# A minibinder against a HAD family phosphatase

## The starting design

The starting design is a helical minibinder of 65 residues, set against a HAD family phosphatase from a Chloroflexota bacterium.

Target sequence: MNSRAHAVIFDLDGLIVDTEPLHQESFNVLLARYGIDYVIAEEEYGREFVGVPVQENFDYLVARFKFPISIPKLIEERERIFISLVSDPRNLSVLPGARELIDRLNARGIPLALATGSARDEASAMLRGIGITNHFRAIVTASEVKRGKPAPDIYLRALEELGISGDECIALEDSASGVAAAQSAGLRVIAVPNRFTRHQDLSRANACVESLAEVNIGN

Starting binder sequence: MTNEEIVQKARDFAETHSKDEFYDAIKEAGMTREDALRLSDLMIDNPKYSRALQFAADVLRRLRR

Predicted starting complex, target first:
Amino acid sequence: MNSRAHAVIFDLDGLIVDTEPLHQESFNVLLARYGIDYVIAEEEYGREFVGVPVQENFDYLVARFKFPISIPKLIEERERIFISLVSDPRNLSVLPGARELIDRLNARGIPLALATGSARDEASAMLRGIGITNHFRAIVTASEVKRGKPAPDIYLRALEELGISGDECIALEDSASGVAAAQSAGLRVIAVPNRFTRHQDLSRANACVESLAEVNIGN
Amino acid sequence: MTNEEIVQKARDFAETHSKDEFYDAIKEAGMTREDALRLSDLMIDNPKYSRALQFAADVLRRLRR
Repeated sequence: MNSRAHAVIFDLDGLIVDTEPLHQESFNVLLARYGIDYVIAEEEYGREFVGVPVQENFDYLVARFKFPISIPKLIEERERIFISLVSDPRNLSVLPGARELIDRLNARGIPLALATGSARDEASAMLRGIGITNHFRAIVTASEVKRGKPAPDIYLRALEELGISGDECIALEDSASGVAAAQSAGLRVIAVPNRFTRHQDLSRANACVESLAEVNIGN
Repeated sequence: MTNEEIVQKARDFAETHSKDEFYDAIKEAGMTREDALRLSDLMIDNPKYSRALQFAADVLRRLRR
């Protein structure tokens, strides 16, 4: 695959770091803490939770199980569990080709930015845990924008911090909502689905490859 | 034994043993489900307890109510 770009903007979750298993585990830790004798298996997690707003994740859970606290409080507790999980580097798995591509682009002097749906403390813990904190000129997280993907806000903010127009950038994304966000911000997009997102409609992407190892950013 | 001492022992054990061994140690110590829940409460906000938190969740799944 080839594409010319003056900058590259990376998603984090499901692209650089395989975070969905940790999200799944955070829900299961939460269930255990409330005495619920149920474990969300990977298939159910992928079908019912991935790509779904967090409010709807909890609407699903409270329809099935009794919790003694409100959904906003459950969301907060799950987030506390999730940050704990990602803060242990032993839990972090880097997806194929990610480190190599980032290193190669850095060596070419191509500026990189991150546009992640994770909160800033979560993103910081992950980047620190896999040793790439200093590889990005700009890091834009959910904490810095009002609307998450598929709204373009996060990508528009990344372009602003890079000082570059969208048509000079390529976005790398794993999900339909991320592809939509990047395209709405004017970027060309290479989709790199994982086992949780490969069934999504990624046809709006300019290209689709099986891993970041297949990405070749042209001069 | 203080809460801090209990949590530190649970953390140290989780760092060097399997989750099945952790479960067996909890049962051997006579700790109840309520004790395991209290343990998880003490650990949830400190990242150094992440592994022990996961092991405590396994205990909570396996102990009867």

All structures and binding effects described here come from computation, not measurement.

The binder lays its third and fourth helices across two target helices, one bearing Glu25 to Arg33 and the other Arg80 to Ser87. From binder helix 3, Leu37, Ser40 and Asp41 converge on the target's Arg33, while Ile44 and the loop residue Asp45 meet the target's Arg80. Binder helix 4 runs from Ser50, beside the target's Ser84, to Leu60 and Arg61, over the target's Ala32. In helix 1, the binder's Glu15 forms a salt bridge with the target's Arg90.

Each variant is compared with the parent sequence, the best design up to that point.

## Helix 3 and its neighbors

The complex with the R33E+L53I+R65Q variant is predicted to be less tight than that with the parent sequence. The binder's Arg33, in helix 3, donates a hydrogen bond to the backbone of the target's Ala32, which glutamate cannot do, and Glu33 finds no lasting partner. Ile53 in helix 4 and Gln65 in the tail only graze the target, like the residues they replace. The lost bond may contribute, although the substitutions are not tested separately.

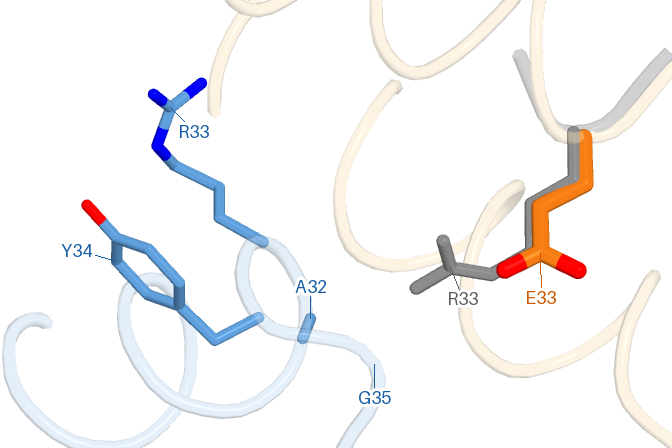
R33E beside target residues Ala32 to Gly35, with the old side chain in gray, the new one in orange and the target's residues in blue. These views use one predicted model apiece and draw its polar contacts as dashes; a bond that most other predictions lack is treated as absent in the text.

Should the binder carry S40Y+I44G+R65W, its predicted affinity falls sharply, and no reliable bound arrangement emerges. In the parent, the binder's Ser40 hydrogen-bonds to the target's Arg33, and Ile44 rests against the target's Arg80 and Ile81. Tyrosine may crowd the first site, while glycine removes the nonpolar contact at the second and tends to destabilize a helix. The tail's tryptophan cannot be judged separately.

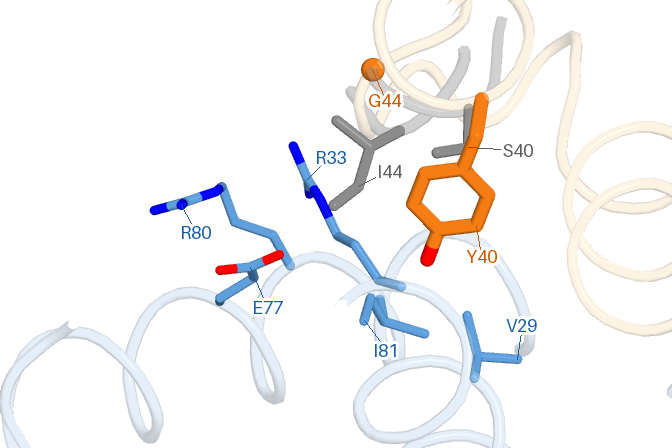
S40Y and I44G with the target's Val29, Arg33, Glu77, Arg80 and Ile81.

Compared with the parent sequence, the binder carrying D41W+S50K+R51H shows a large predicted loss of affinity, and its placement becomes uncertain. Tryptophan cannot reproduce the salt bridge from the binder's Asp41 to the target's Arg33. Lysine is much longer than Ser50, which hydrogen-bonds to the backbone of the target's Ser84. Any relief from removing the binder's Arg51, close to the like charge of the target's Arg90, is apparently outweighed.

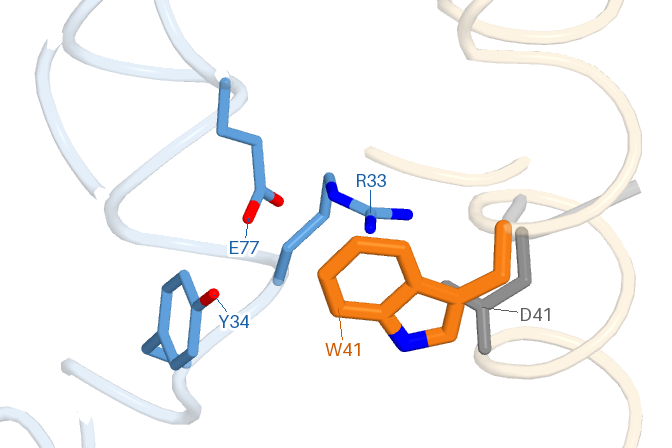
D41W laid onto the parent's pose, with the target's Arg33, Tyr34 and Glu77.

## Helix 4 and the C-terminal tail

The R33A+L60M+R61K variant is predicted to bind far less tightly than the parent, with no convincing complex. All these binder positions address the target's Ala32: Arg33 bonds to its backbone, and Leu60 and Arg61 lie against it. Arg61 also hydrogen-bonds to the backbone of the target's Asn28. Methionine and lysine preserve hydrophobicity and charge, respectively, but alter shape, and disturbing this small patch from several sides may be too much.

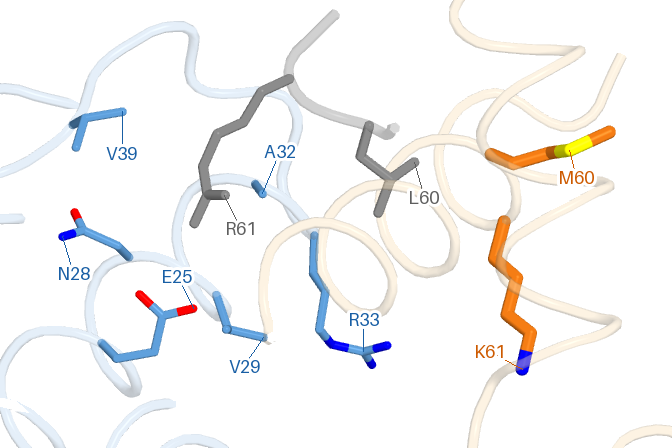
R61K and L60M laid onto the parent's pose, near the target's Asn28, Val29, Ala32 and Arg33.

With N46R+R51P+A57R, computed affinity drops steeply and the binding mode is unresolved. The binder's Asn46, in a loop, only brushes the target's Ser84. Proline at position 51 could distort the start of helix 4, and arginine needs much more room than Ala57, whose methyl group meets the target's Val29. Either could account for the loss.

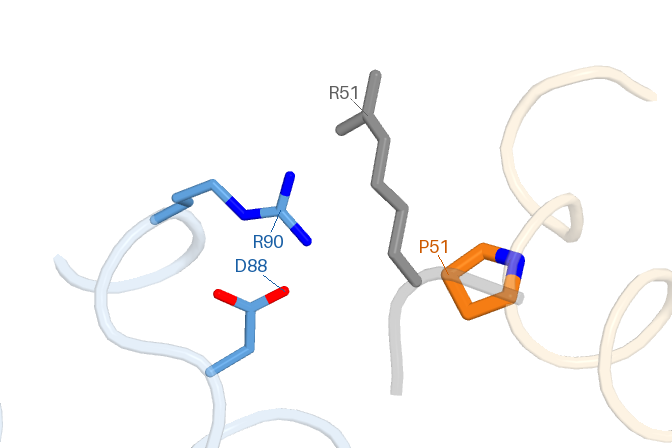
R51P near the target's Asp88 and Arg90.

Relative to the parent, the binder carrying R65K shows essentially no change in predicted affinity. The terminal Arg65 skims the target's Gly35–Asp37 loop, and lysine makes no steady contact, while the binder's Leu53 settles against the target's Val29. The terminal side chain seems to contribute little here, and the substitution is not carried forward.

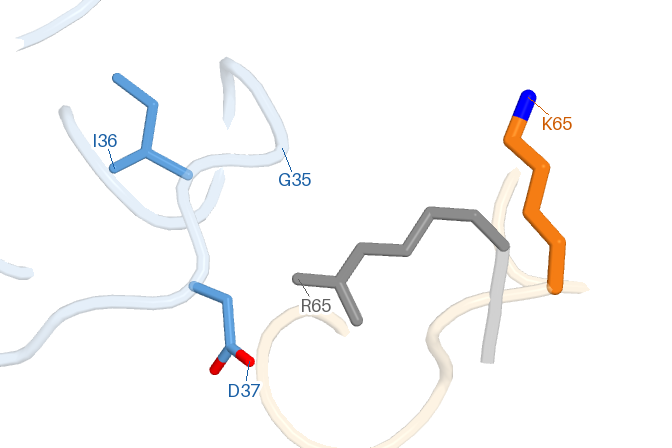
R65K beside the target's Gly35, Ile36 and Asp37.

The complex with the L60F variant is modelled as far weaker than the parent's, and the binder has no dependable position. Its Leu60 normally fits against the target's Ala32 and Arg33. Phenylalanine is also hydrophobic, so the likely difficulty is shape: a rigid ring may not fit where the branched side chain does.

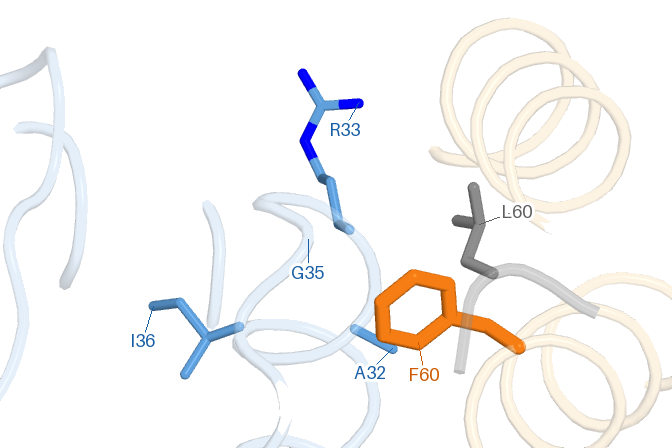
L60F with the target's Ala32, Arg33, Gly35 and Ile36.

Should the binder carry R61N, its affinity is expected to fall greatly. Arg61 lies along the target's Ala32 and reaches the backbone of Asn28, whereas asparagine has only glancing contact with the target's Ala32, Ile36 and Val39. This single substitution suggests that the position needs arginine's reach, and perhaps its charge.

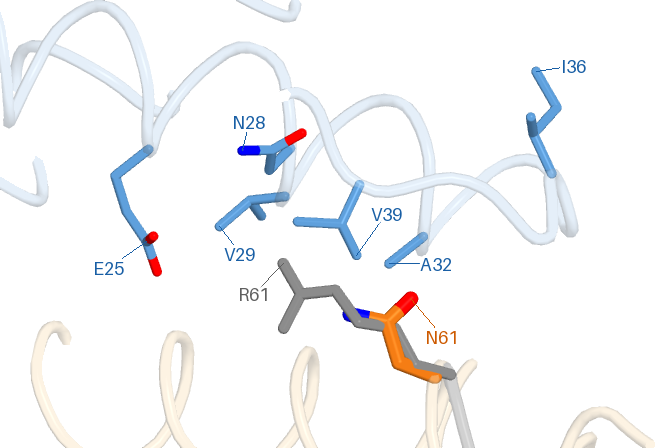
R61N among the target's Glu25, Asn28, Val29, Ala32, Ile36 and Val39.

In comparison to the parent, the binder carrying P47N+L60Y+R65Y shows a predicted loss of affinity. Its loop residue 47 trades contact with the target's Ser87 for a hydrogen bond to Arg80, and Tyr65 has no stable partner. Tyr60 lies against the target's Ala32 and Gly35 and bonds to the Gly35 backbone. The binder shifts, however, and its Leu37 and Ser40 lose the target's Arg33. A ring at position 60 thus appears to be accommodated only in a different pose, whose new bonds do not repay the cost.

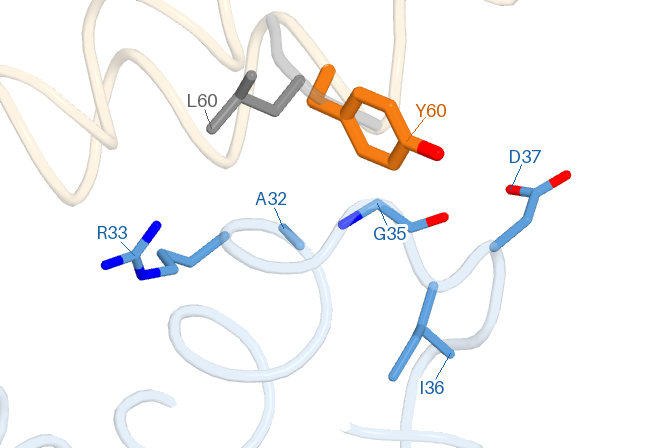
L60Y with the target's Ala32, Arg33 and Gly35 to Asp37.

## Around the target's arginines

The E15R+I44M+A57R variant is predicted to bind much more weakly than the parent, without a well-defined complex. Reversing the charge of the binder's Glu15 sets a cation opposite the target's Arg90. Methionine changes the shape presented to the target's Arg80 and Ile81, and arginine again replaces the small Ala57 over the target's Val29. Repulsion and crowding are both plausible causes.

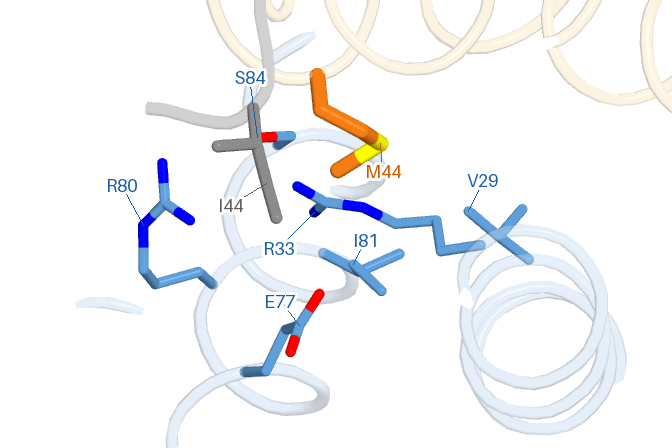
I44M with the target's Val29, Arg33, Glu77, Arg80, Ile81 and Ser84.

If the binder carries L37N+S40Q+Q54R, predicted affinity again falls far, and no trustworthy placement is found. Asparagine gives up the nonpolar contact of Leu37 with the target's Arg33, and glutamine may overshoot the hydrogen bond that Ser40 makes there. In helix 4, a longer, charged side chain replaces Gln54, which bonds to the target's Glu25 and lies against Leu85. The individual effects remain unknown.

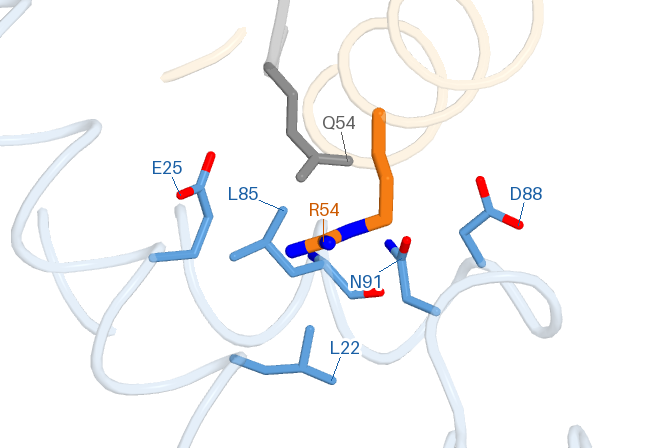
Q54R laid onto the parent's pose, with the target's Leu22, Glu25, Leu85, Asp88 and Asn91.

Compared with the parent, the binder carrying E15D+R33F+L37Y shows a gain in predicted affinity. Asp15 keeps the salt bridge to the target's Arg90. Phe33 exchanges the backbone bond to the target's Ala32 for contact with Gly35, where the absence of a side chain can let a flat ring approach closely. Tyr37 both lies against the target's Arg33 and hydrogen-bonds to it, where leucine offered only nonpolar contact. The aromatic pair is a plausible source of the gain, though no substitution is isolated. This variant becomes the parent sequence.

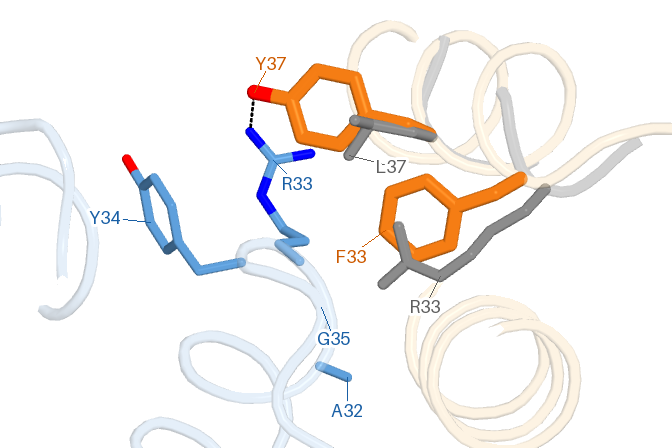
R33F and L37Y beside the target's Ala32, Arg33, Tyr34 and Gly35.

The complex with the D41E+N46Q+R65N variant is computed to be far less tight than that with the new parent. Yet the binder's Glu41 keeps the salt bridge to the target's Arg33 and adds one to Arg80. Gln46 still just brushes the target's Ser84, and Asn65 adds a hydrogen bond to the existing contact with the target's Asp37. These contacts do not explain the loss.

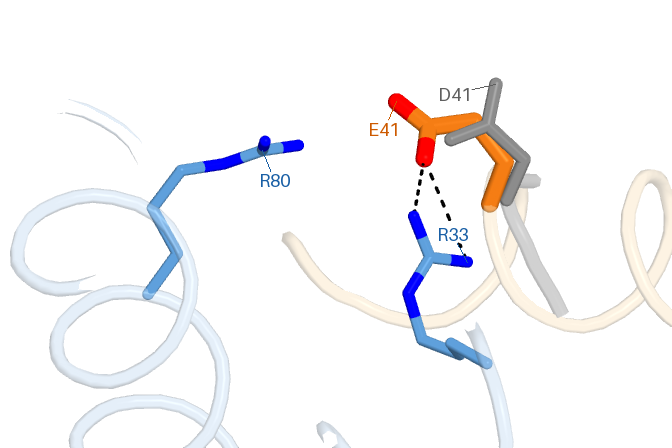
D41E with the target's Arg33 and Arg80.

## The surface around the target's Val29

Should the binder carry A57K, its predicted affinity falls sharply and the bound arrangement becomes doubtful. The binder's Ala57 sits directly against the target's Val29, where a long, charged side chain probably finds neither room nor enough water. The same reasoning fits both variants containing A57R, and here the position is tested alone.

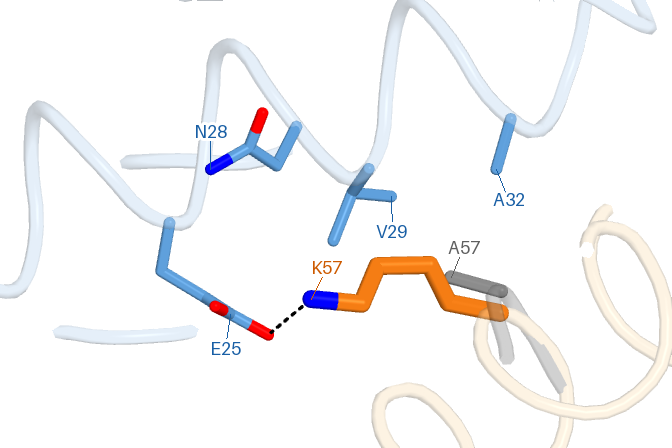
A57K with the target's Glu25, Asn28, Val29 and Ala32.

Relative to the parent, the binder carrying L53F shows higher predicted affinity. Leu53, one helical turn from Ala57, makes firm contact only with the target's Val29, while phenylalanine extends to Ile81 and Ser84. The ring probably fills a largely nonpolar space between the target's helices that neither leucine nor the earlier isoleucine spans. Nearby, the binder's Ser50 regains a backbone bond to the target's Ser84, Gln54 bonds to Asp88, and Ile44 moves from the target's Arg33 and Ile81 to Arg80. L53F joins the parent sequence.

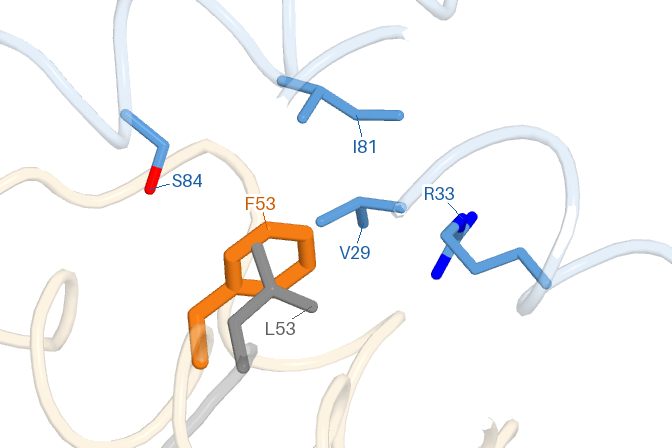
L53F among the target's Val29, Arg33, Ile81 and Ser84.

## The rim: the target's Arg90 and Gly35–Tyr38 loop

The D15M+R51F+R64K variant is predicted to bind far less tightly than the parent. In this parent, the binder's Asp15 has no steady contact, and methionine only grazes the target's Arg90. Phe51 removes a like-charge pairing and lies against the target's Asp88 and Arg90. The larger change is in the tail, where the binder's Arg64 nestles against the target's Ala32 and Gly35–Asp37, forms a salt bridge with Asp37, and hydrogen-bonds to the backbone of Ile36 and Tyr38. Lysine retains only the interactions with Asp37, suggesting that charge alone cannot replace the guanidinium group's spread of hydrogen bond donors.

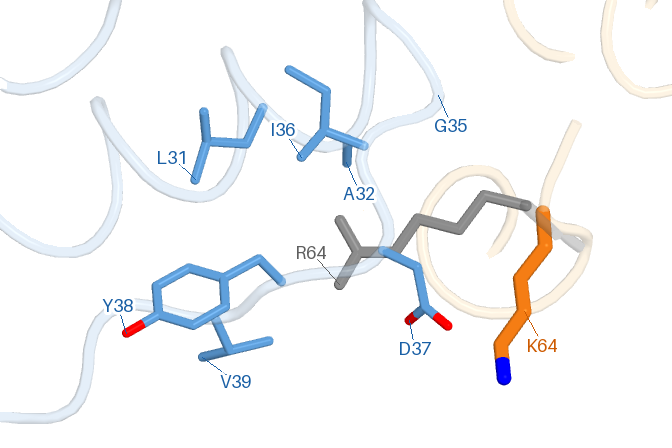
R64K with the target's Leu31, Ala32 and Gly35 to Val39.

With D45S+R51H+R64L, affinity is expected to fall steeply. The binder's Ser45 loses the salt bridge to the target's Arg80, while His51 contacts the target's Asp88 and makes a backbone hydrogen bond with Arg90. Leu64 still rests against the target's Ala32, Gly35 and Asp37, but cannot supply arginine's polar bonds. Binder residues Phe33 and Ser50 also lose their contacts with the target's Gly35 and Ser84 backbone. The result is consistent with a role for Arg64, although both of its replacements coincide with changes at position 51 and elsewhere.

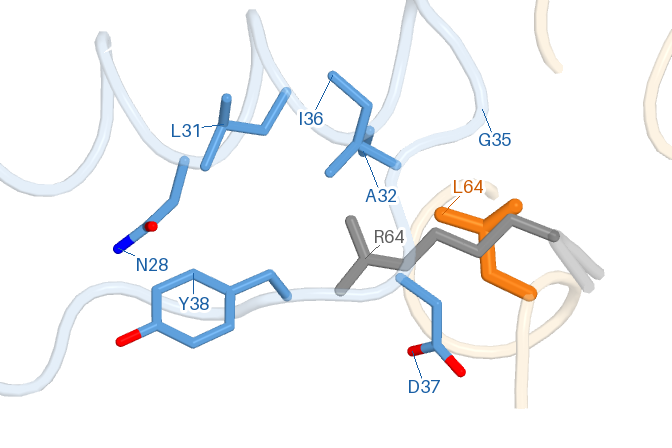
R64L with the target's Asn28, Leu31, Ala32 and Gly35 to Tyr38.

## What the target asks of a binder

The best design carries E15D+R33F+L37Y+L53F. It is predicted to bind far more tightly than the starting design, with a confidently modelled interface.

Final binder sequence: MTNEEIVQKARDFADTHSKDEFYDAIKEAGMTFEDAYRLSDLMIDNPKYSRAFQFAADVLRRLRR

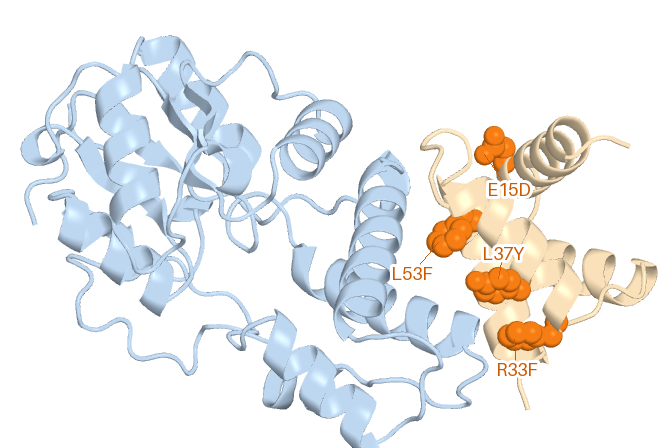
The final complex, with the target in pale blue, the binder in pale orange and the side chains that differ from the start as orange spheres.

The predictions favor a closely matched nonpolar center. Along binder helix 4, this means phenylalanine at 53 to span the target's Val29, Ile81 and Ser84, a small alanine at 57 over Val29, and leucine at 60 against the target's Ala32 and Arg33. Position 61 favors a long arginine, which in the final complex pairs with the target's Glu25. These preferences have the firmest support, since each is tested by a single substitution.

Grouped substitutions suggest the rest. The target's Arg33 is well served by the binder's Tyr37, Ser40 and Asp41, its Gly35 by Phe33, and its Arg80 by Ile44 and Asp45. The binder's Ser50 and Gln54 supply hydrogen bonds along the target's Ser84–Asn91 stretch, and Arg64 provides both charge and backbone bonds at the target's Gly35–Tyr38 loop.

The predictions disfavor long, charged side chains at binder position 57, aromatic rings at 60 and a short amide at 61, and they caution against replacing Arg64. They give no grounds for assuming that an extra salt bridge, or the removal of Arg51's like charge, will help in itself. Added bulk is favored where it appears to fill an open space while leaving the surrounding polar bonds within reach.